The target was lipoate--protein ligase from the Asgard group.

Target sequence (residues unprefixed): MKTARVRTKKGVIEVELLLSEGKIEQISLTGDFFVYPEDSLEQFENSLIGVPINKEALSEVIAAFYSKQQFLTPGITVEDWVTVIFQAANS

Starting antibody Fv (heavy chain H:, light chain L:, each numbered sequentially): VH: QVQLQESGPGLVKPSETLSVTCTVSGGSIDDEAYLWGWIRQPPGKGLEWIGSIVPEESAVYNPSLKSRVTISVDTSKNQFSLKLSSVTAADTAVYYCARDANGYKWSFRSPQTKNENHWGQGTLVTVSS VL: DIQMTQSPSTLSASVGDSVTITCRASQSIKSNLAWYQQKPGKAPKLLIYKASNLASGVPSRFSGSGSGTEFTLTISSLQPDDFATYYCQQYFGFPRTFGQGTKLEIK

Computed backbone of the complex, before any changes:
């Protein structure tokens, strides 16, 4: 499992990442932040399974999740998630 | 201790826009990870959540009202406001503002639930010609 | 949308009685359920959050239980001040939704 941690405007996000053939096989998102509503984080993690590690693919999937779901993460941006995932993949 | 106070016109004509402002005191609207929301209650009826906003970021709205509702924040005045367009008599209600802190905080060691909810007194808005 | 159904709609009881109000969710909301008390002309007041946690300043005669889809609010040793309407509210998801309310009438 690869890991990375990024400071955000209001806290910290951390990822644990397992890759298979350059794609996300397992992902766990943790840190010190709020999520509204509670079940959205698990759904967000699930939406990332199978996504290849490149910034455009990650940004597209993550932005789509925010636009399609009522998903609020105060102080955390799409770029914050892309950064922490990309850093973990290259650790 | 945070306090919330609603203000706005008590009477709105049909087809016009209803506008209510919530003034927050005893705390800053943008210092924490709170949601700031609006709830309404038609006279003698139950409670309906309208929507909530994260200052300077985004809002979520009740799908039943989403096409007509906008919530905005003025951090310089420590206020947030509700606008509901194209009103009818069905929009007559007491309008409450509230701090919605029933969020879930993830921690590296132990997730914790916070409850720092507070409601304003409410203000009646009547839609009538 | 997660629908919240309260029962009963109206409940009559005497000072000193114990009463139970039930709230059912249309899908699991885990423990993300609040109970509110509302007196005429007043804003709702939080009693219970996370299904069973007593809010600050709320008398211990109020208690909550349940998880998943079924929840109860119990008020033991009713006082005259407990005459009010009670609402459950889920905060597991958006939209936030409330039960229809239970009016507790003191005989």
């Amino acid at each position: 499992m690869k890991t990375a941690r990024v400071r955000t405007k209001k806290g910290v996000i951390e990822v644990e990442l397992l890759l298979s053939e350059g794609k996300i096989e397992q992902i766990s998102l943790t840190g010190d932040f709020f999520v509204y509503p509670e079940d959205s984080l698990e759904q967000f993690e699930n939406s990332l399974i199978g996504v290849p590690i490149n910034k455009e693919a990650l940004s597209e999937v993550i932005a789509a999740f925010y636009s399609k779901q009522q998903f609020l993460t105060p102080g955390i941006t799409v770029e914050d998630w892309v950064t922490v995932i990309f850093q973990a993949a290259n650790s | 201790q945070v306090q919330l106070q609603e203000s706005g016109p008590g009477l709105v004509k049909p087809s016009e826009t209803l506008s209510v402002t919530c003034t927050v005191s005893g705390g800053s609207i943008d210092d924490e990870a709170y949601l700031w929301g609006w709830i309404r209650q038609p006279p003698g009826k139950g409670l309906e959540w309208i929507g909530s906003i994260v200052p300077e970021e985004s809002a979520v709205y009740n799908p039943s009202l989403k096409s007509r509702v906008t919530i905005s924040v003025d951090t310089s005045k420590n206020q947030f406001s509700l606008k509901l367009s194209s009103v009818t008599a069905a929009d007559t209600a007491v309008y409450y503002c509230a701090r919605d802190a029933n969020g879930y905080k993830w921690s590296f060691r132990s997730p914790q639930t916070k409850n720092e909810n507070h409601w304003g007194q409410g203000t009646l808005v009547t839609v009538s010609s | 949308d997660i629908q919240m159904t309260q029962s009963p709609s109206t409940l009559s009881a005497s000072v000193g009685d114990s009463v139970t109000i039930t709230c059912r969710a249309s899908q699991s909301i885990k423990s993300n359920l609040a109970w509110y008390q509302q007196k005429p002309g007043k804003a709702p007041k939080l009693l219970i959050y996370k299904a069973s946690n007593l809010a600050s300043g709320v008398p211990s005669r109020f208690s909550g239980s349940g998880s998943g889809t079924e929840f109860t609010l119990t008020i033991s040793s009713l006082q005259p001040d407990d005459f009010a309407t009670y609402y459950c509210q889920q905060y597991f998801g958006f939209p936030r939704t409330f039960g229809q309310g239970t009016k507790l009438e003191i005989k």

All structures and outcomes here came from prediction, and none from experiment.

## Candidate 1

Swapping Y to L at position H:104, W to V at H:106, T to S at H:113 and K to R at L:30 yielded a binder predicted to grip the target more firmly than the starting design. In CDR-H3, H:L104 and H:V106 kept their backbone hydrogen bonds to strand residues V35 and F33, and the leucine took over packing against L41 from the tryptophan. H:S113 gained a hydrogen bond to E38, while L:R30 reached the acidic helix residues D39 and E42 with salt bridges. No swap could be credited alone, and all were carried into the new parent.

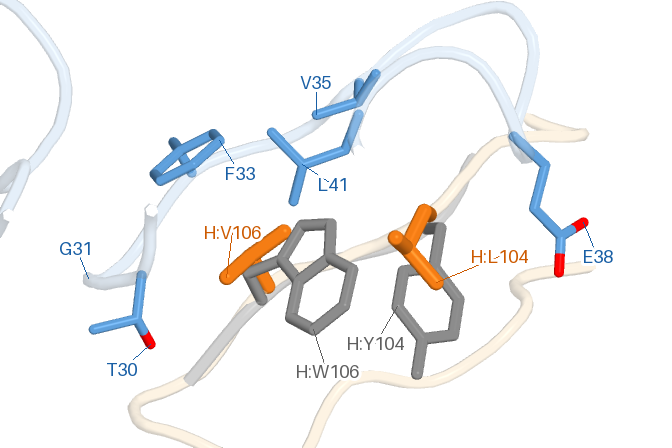
W to V at H:106 and Y to L at H:104 near F33, V35 and L41, with old side chains gray, new ones orange and target residues blue. The close-ups each come from a single predicted structure, whose polar contacts are dashed; the text follows the consensus of the predictions, so the two can differ.

## Candidate 2

Looked at N to K at position L:32 and F to M at L:92. Predicted call: greatly reduced binding. L:M92 still lay against D39, but L:32 traded its hydrogen bond to D39 for a salt bridge to E38, which L:K50 lost. The new charge seemingly just displaced an existing one. The parent stayed.

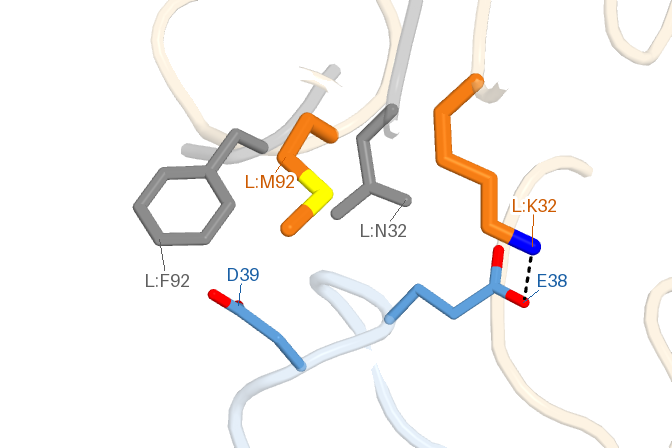
N to K at L:32 and F to M at L:92, with E38 and D39.

## Candidate 3

The variant with E to G at position H:32, Y to H at H:61, A to G at H:101 and R to L at L:30 was predicted to associate less readily than the parent. The heavy-chain contacts hardly changed. L:L30 still touched D39 but could not form salt bridges with it or E42, the likeliest cost.

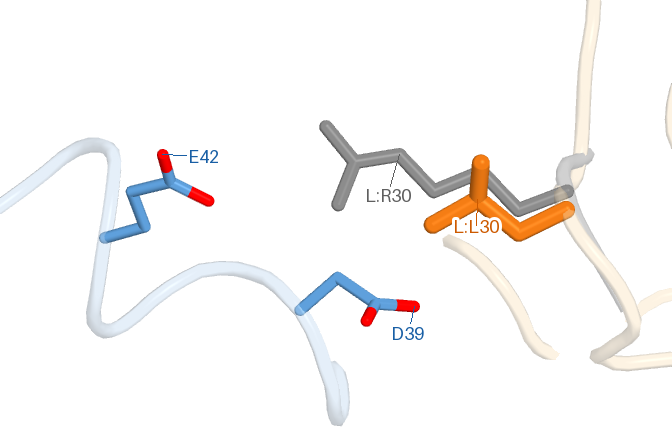
R to L at L:30, beside D39 and E42.

## Candidate 4

Swapping G to T at position H:103 and F to L at L:92 gave a looser predicted grip than the parent's. H:T103 packed against F34 and Y36 and hydrogen-bonded to the V35 backbone, all of which glycine had at most grazed. However, L:L92 left D39, and L:R30 stopped packing there too. Those losses may have outweighed the gains.

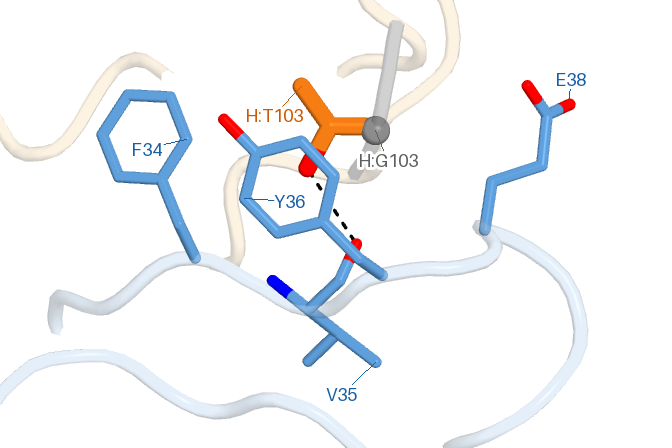
G to T at H:103, among F34, V35, Y36 and E38.

## Candidate 5

Tried E to Y at position H:32, S to Y at H:113, Y to S at L:91 and G to W at L:93. Predicted call: much weaker binding than the parent. H:Y32 spread over K10, P74 and G75, and L:W93 reached P37, S40, Q43 and Q69. H:113 exchanged its hydrogen bond to E38 for packing, and H:A33 left P74. With so much contact added, the size of the drop was unexplained.

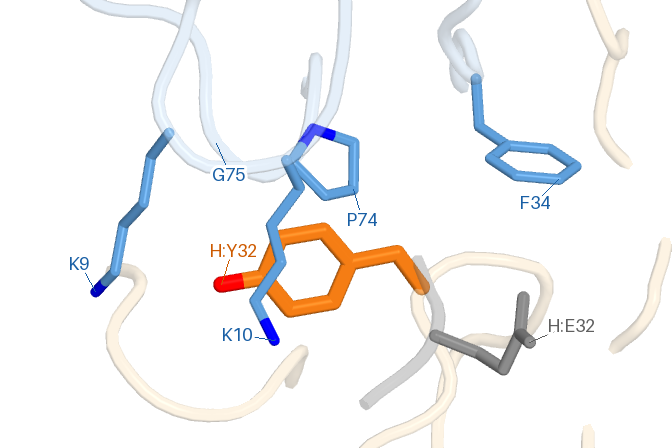
E to Y at H:32, near K10, P74 and G75.

## Candidate 6

With R to S at position H:109 and P to R at H:111, the binder was predicted to associate more readily than the parent. H:109 gave up its salt bridge to E16 and backbone hydrogen bond to T30. Where proline had made no lasting contact, H:R111 hydrogen-bonded to the L29 backbone, lay against L41 and paired with E45. Arginine's long stem and charged tip seemed well matched to this partly greasy, partly acidic helix face. This candidate became the parent.

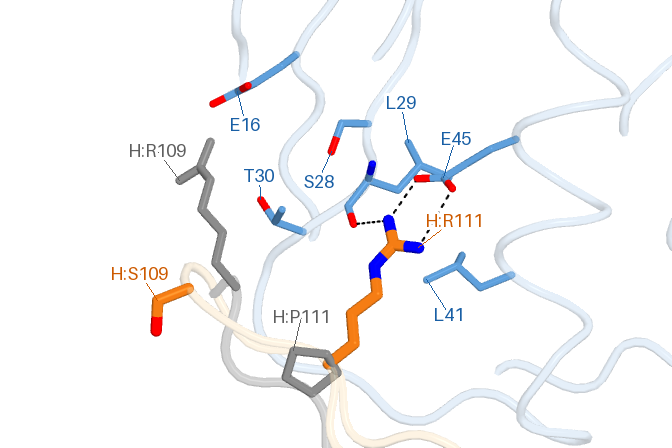
P to R at H:111 and R to S at H:109, with E16, L29, T30, L41 and E45.

## Candidate 7

Swapping E to D at position H:32, L to Y at H:104, S to T at H:107 and N to R at L:32 yielded a binder predicted to hold far less firmly than the parent. H:32 and H:107 kept their contacts, and H:Y104 added a hydrogen bond to E42. As lysine had, L:R32 abandoned D39 and took E38 from L:K50. The repeat suggested that L:32 suited a small, neutral side chain.

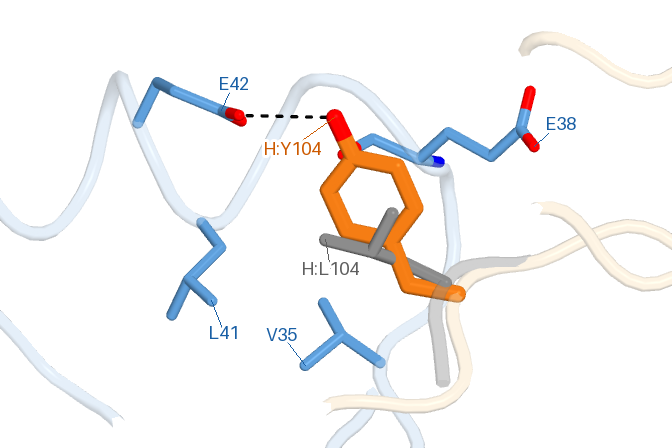
L to Y at H:104, beside V35, E38, L41 and E42.

## Candidate 8

Looked at E to D at position H:32, P to G at H:55, D to E at H:100 and N to F at H:115. Predicted call: enhanced binding. In CDR-H1, H:32 moved from F34 to pack against K10 and P74, with a salt bridge to K10 and a backbone hydrogen bond to Y36. H:55 lost its backbone bond to K10, and neither H:E100 nor H:F115 held the target. Aspartate had not made these contacts in candidate 7, so its surroundings probably mattered, perhaps including the flexible glycine. All the swaps entered the parent.

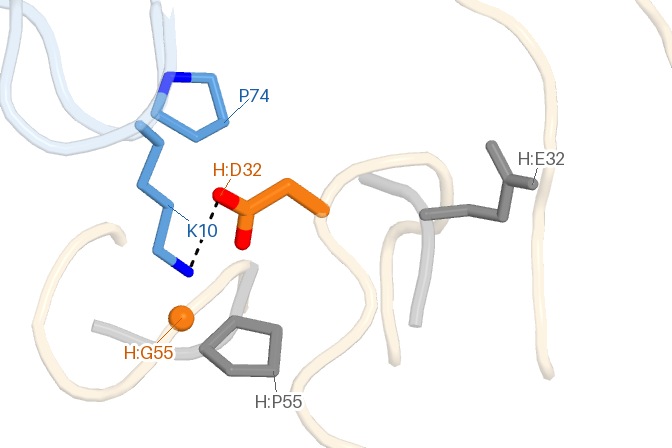
E to D at H:32 and P to G at H:55 near K10 and P74, with the old binder laid onto the new pose.

## Candidate 9

The variant with D to S at position H:32, L to N at H:35, F to H at H:108 and F to Y at L:92 was predicted to associate far less readily than the parent. H:S32 lost hold of the target. H:N35 and H:H108 hydrogen-bonded to Y36 and E14 respectively, but gave up packing on Y36 and on the patch formed by R5, V12, E14 and G31. L:Y92 added a hydrogen bond to D39. The polar bonds apparently could not replace the lost packing and K10 salt bridge.

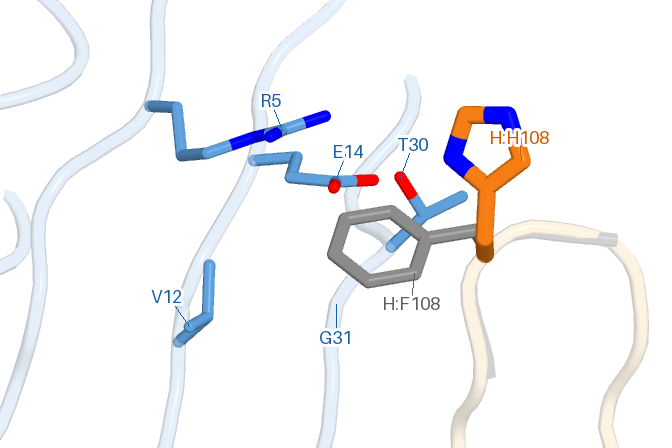
F to H at H:108, against R5, V12, E14 and G31.

## Candidate 10

Swapping L to F at position H:104 and Y to R at L:91 gave a much weaker predicted grip than the parent's. H:F104 kept leucine's contacts, L:91 only brushed the target either way, and H:S107 lost its backbone bond to G31. The contacts explained little, though neither ring tried in place of H:L104 had fared well.

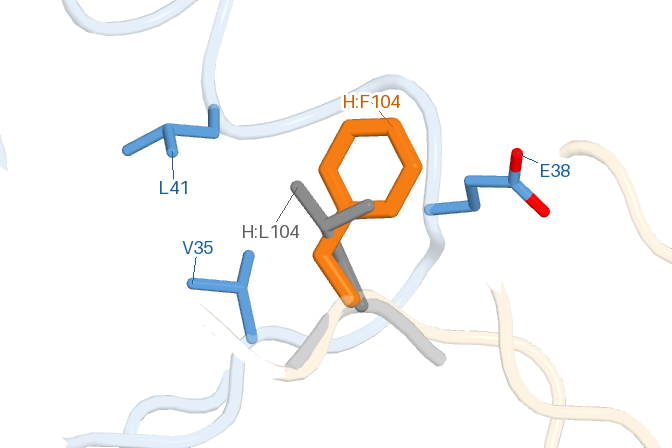
L to F at H:104, with V35, E38 and L41.

## Candidate 11

Tried D to M at position H:32, A to W at H:33, K to W at H:105 and K to L at L:50. Predicted call: essentially unchanged binding. The salt bridges from H:32 to K10, L:50 to E38 and L:R30 to E42 vanished. However, H:M32 packed against K10, F34 and P74, H:W33 stayed on F34, and H:W105 added a hydrogen bond to the target's D32. The gains may have offset the losses, so those salt bridges did not look indispensable. The parent stayed.

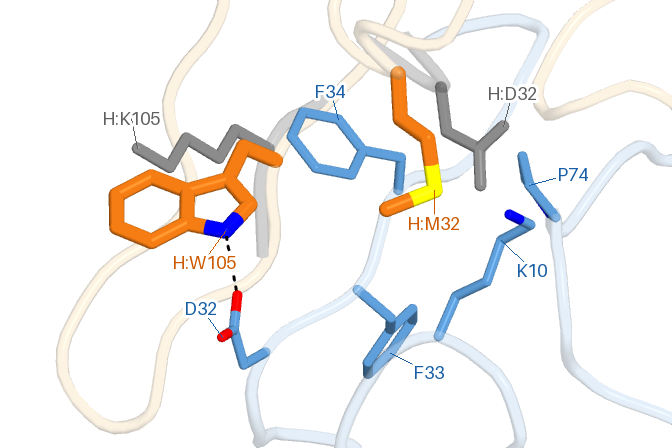
D to M at H:32 and K to W at H:105, near the target's K10, D32, F34 and P74.

## Candidate 12

With A to L at position H:33, V to M at H:60, K to F at H:105 and F to H at H:108, predicted association fell far below the parent's. H:L33 kept alanine's contacts, H:F105 added F33, and H:M60 let go of Q70. Histidine at H:108 again exchanged broad packing for a hydrogen bond to E14, making it the main suspect.

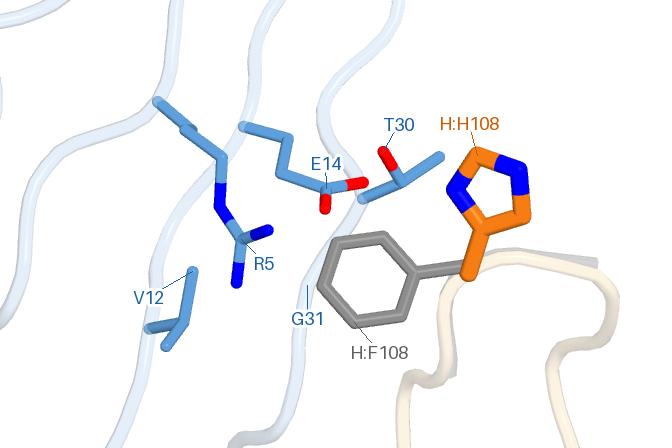
F to H at H:108, beside R5, V12, E14 and G31.

## Candidate 13

Swapping D to E at position H:32, L to D at H:35, S to A at H:58 and G to Q at L:93 yielded a binder predicted to grip far less firmly than the parent. H:E32 kept the K10 salt bridge but lost P74 and Y36, while H:58 and L:93 remained peripheral. H:D35 scarcely reached Y36, and a carboxylate was probably a poor substitute for leucine against that ring.

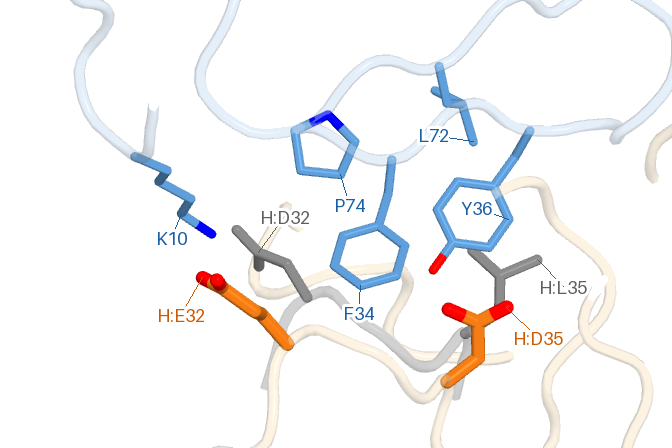
D to E at H:32 and L to D at H:35, with K10, Y36 and P74.

## Candidate 14

Looked at K to N at position H:105, F to V at H:108, K to D at L:50 and F to K at L:92. Predicted call: reduced binding relative to the parent. H:N105 stayed on F34. H:V108 kept its backbone bond to G31 but seemed too short to cover R5, V12 and E14. L:D50 lost E38, as expected of like charges. L:K92 paired with D39, but L:N32 lost its hydrogen bond there.

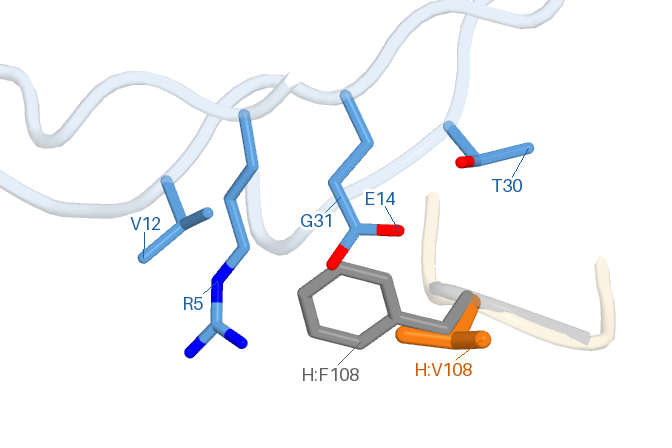
F to V at H:108, near R5, V12, E14 and G31.

## Candidate 15

The variant with Y to N at position H:61, G to K at H:103, V to K at H:106 and F to T at H:108 was predicted to associate much less readily than the parent. H:K106 paired with the target's D32 but lost its packing and its backbone bond to F33. H:K103 and H:T108 made no lasting contact, and H:N61 only grazed Q70. With H:S107 also releasing G31, much of CDR-H3 appeared to have peeled off the target's strand.

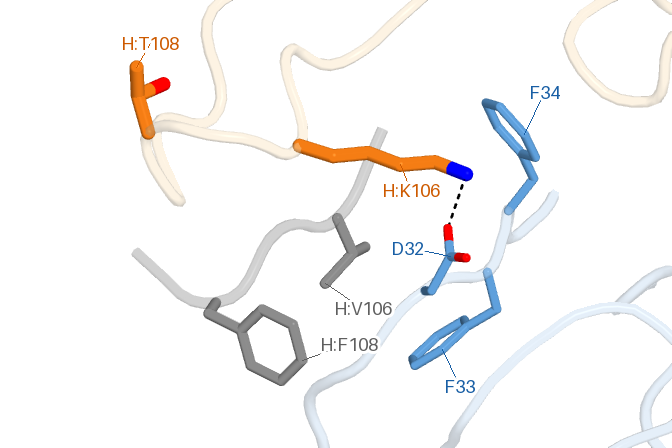
V to K at H:106 and F to T at H:108 near the target's D32, F33 and F34, with the old binder laid onto the new pose.

## Candidate 16

Swapping N to S at position H:102, R to S at H:111, K to L at H:114 and G to S at L:93 loosened the predicted grip relative to the parent. H:S111 reached none of L29, L41 and E45, and H:S107 lost its bond to G31. The other swapped residues barely met the target, so losing the arginine was the likeliest cause.

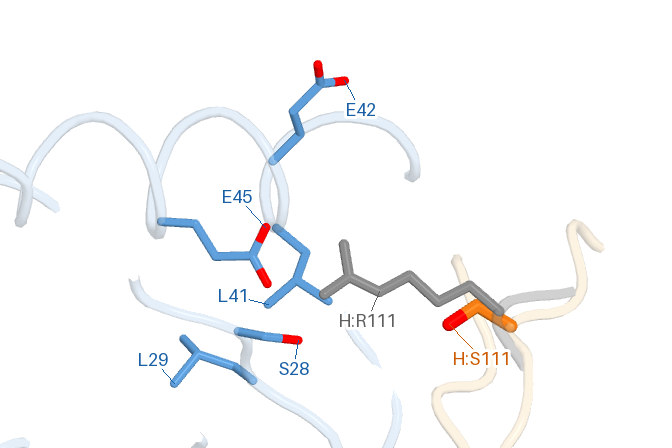
R to S at H:111, with L29, L41 and E45.

## Candidate 17

Tried A to V at position H:33 and F to W at H:108. Predicted call: binding far below the parent's. Both residues kept their predecessors' contacts, and only the H:S107 backbone bond to G31 disappeared. The larger ring may have nudged the loop, but the contacts did not account for so steep a fall.

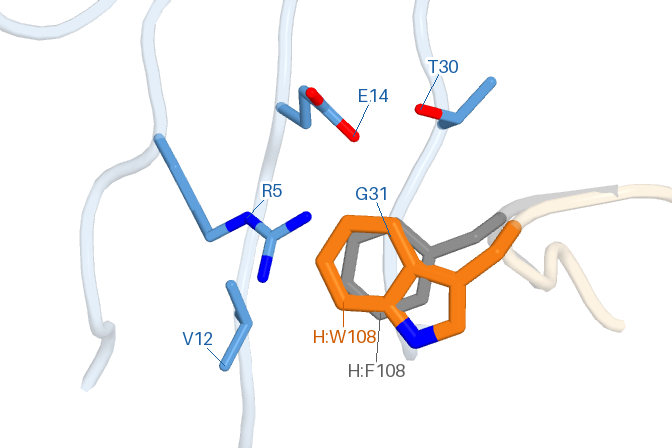
F to W at H:108, against R5, V12, E14 and G31.

## Candidate 18

With L to A at position H:35, S to G at H:58, Y to Q at H:61 and R to V at H:111, the binder was predicted to associate far less readily than the parent. H:A35 still touched Y36 with a smaller side chain, H:G58 stayed marginal, and H:Q61 gained a backbone hydrogen bond to Q70. Like serine, H:V111 lost L29, L41 and E45, suggesting that this site needed arginine's reach and charge.

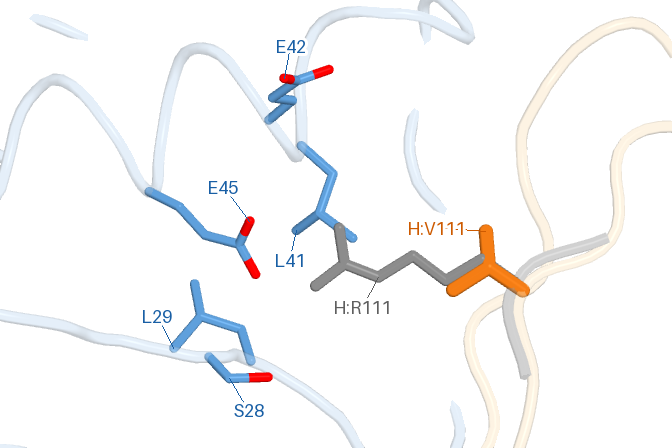
R to V at H:111, near L29, L41 and E45.

## What the predictions favored

Candidate 8, which also carried the swaps of candidates 1 and 6, was the best overall. It was predicted to bind far better than the starting design, with a confidently modelled interface.

Final sequence: VH: QVQLQESGPGLVKPSETLSVTCTVSGGSIDDDAYLWGWIRQPPGKGLEWIGSIVGEESAVYNPSLKSRVTISVDTSKNQFSLKLSSVTAADTAVYYCAREANGLKVSFSSRQSKFENHWGQGTLVTVSS VL: DIQMTQSPSTLSASVGDSVTITCRASQSIRSNLAWYQQKPGKAPKLLIYKASNLASGVPSRFSGSGSGTEFTLTISSLQPDDFATYYCQQYFGFPRTFGQGTKLEIK

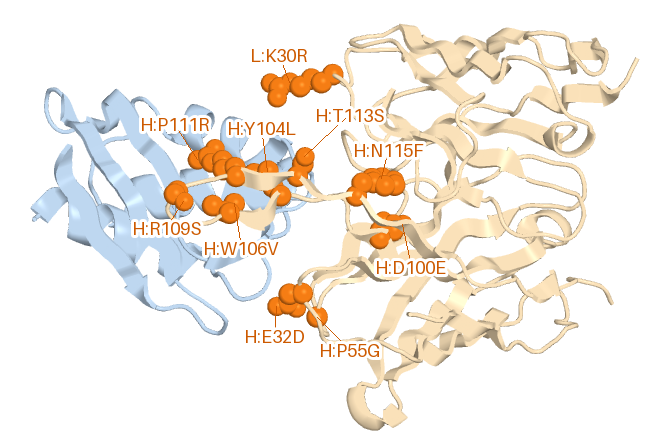
The final complex, with the target pale blue, the binder pale orange and side chains that differ from the start as orange spheres.

Most swaps came in groups, so these preferences were inferences. The predictions favored a CDR-H3 paired backbone to backbone with G31, F33 and V35, with compact aliphatic residues at H:104 and H:106 against L41. They favored phenylalanine at H:108 over R5, V12 and E14, where every smaller, more polar or larger replacement accompanied a decline.

Around the acidic helix, they favored arginine at H:111 for E45 and at L:30 for D39 and E42, with neutral L:N32 and aromatic L:F92 beside D39. Near the loops, they favored leucine at H:35 against Y36 and aspartate at H:32 against K10 and P74, although methionine there was tolerated in one combination. L:F94 and H:V60 covered Q70 and L72 in the final model, but the former was never varied and the latter only once.

The predictions argued against positive charge at L:32, lysine at H:106, rings at H:104, short side chains at H:111, and trading the packing at H:35 or H:108 for hydrogen bonds.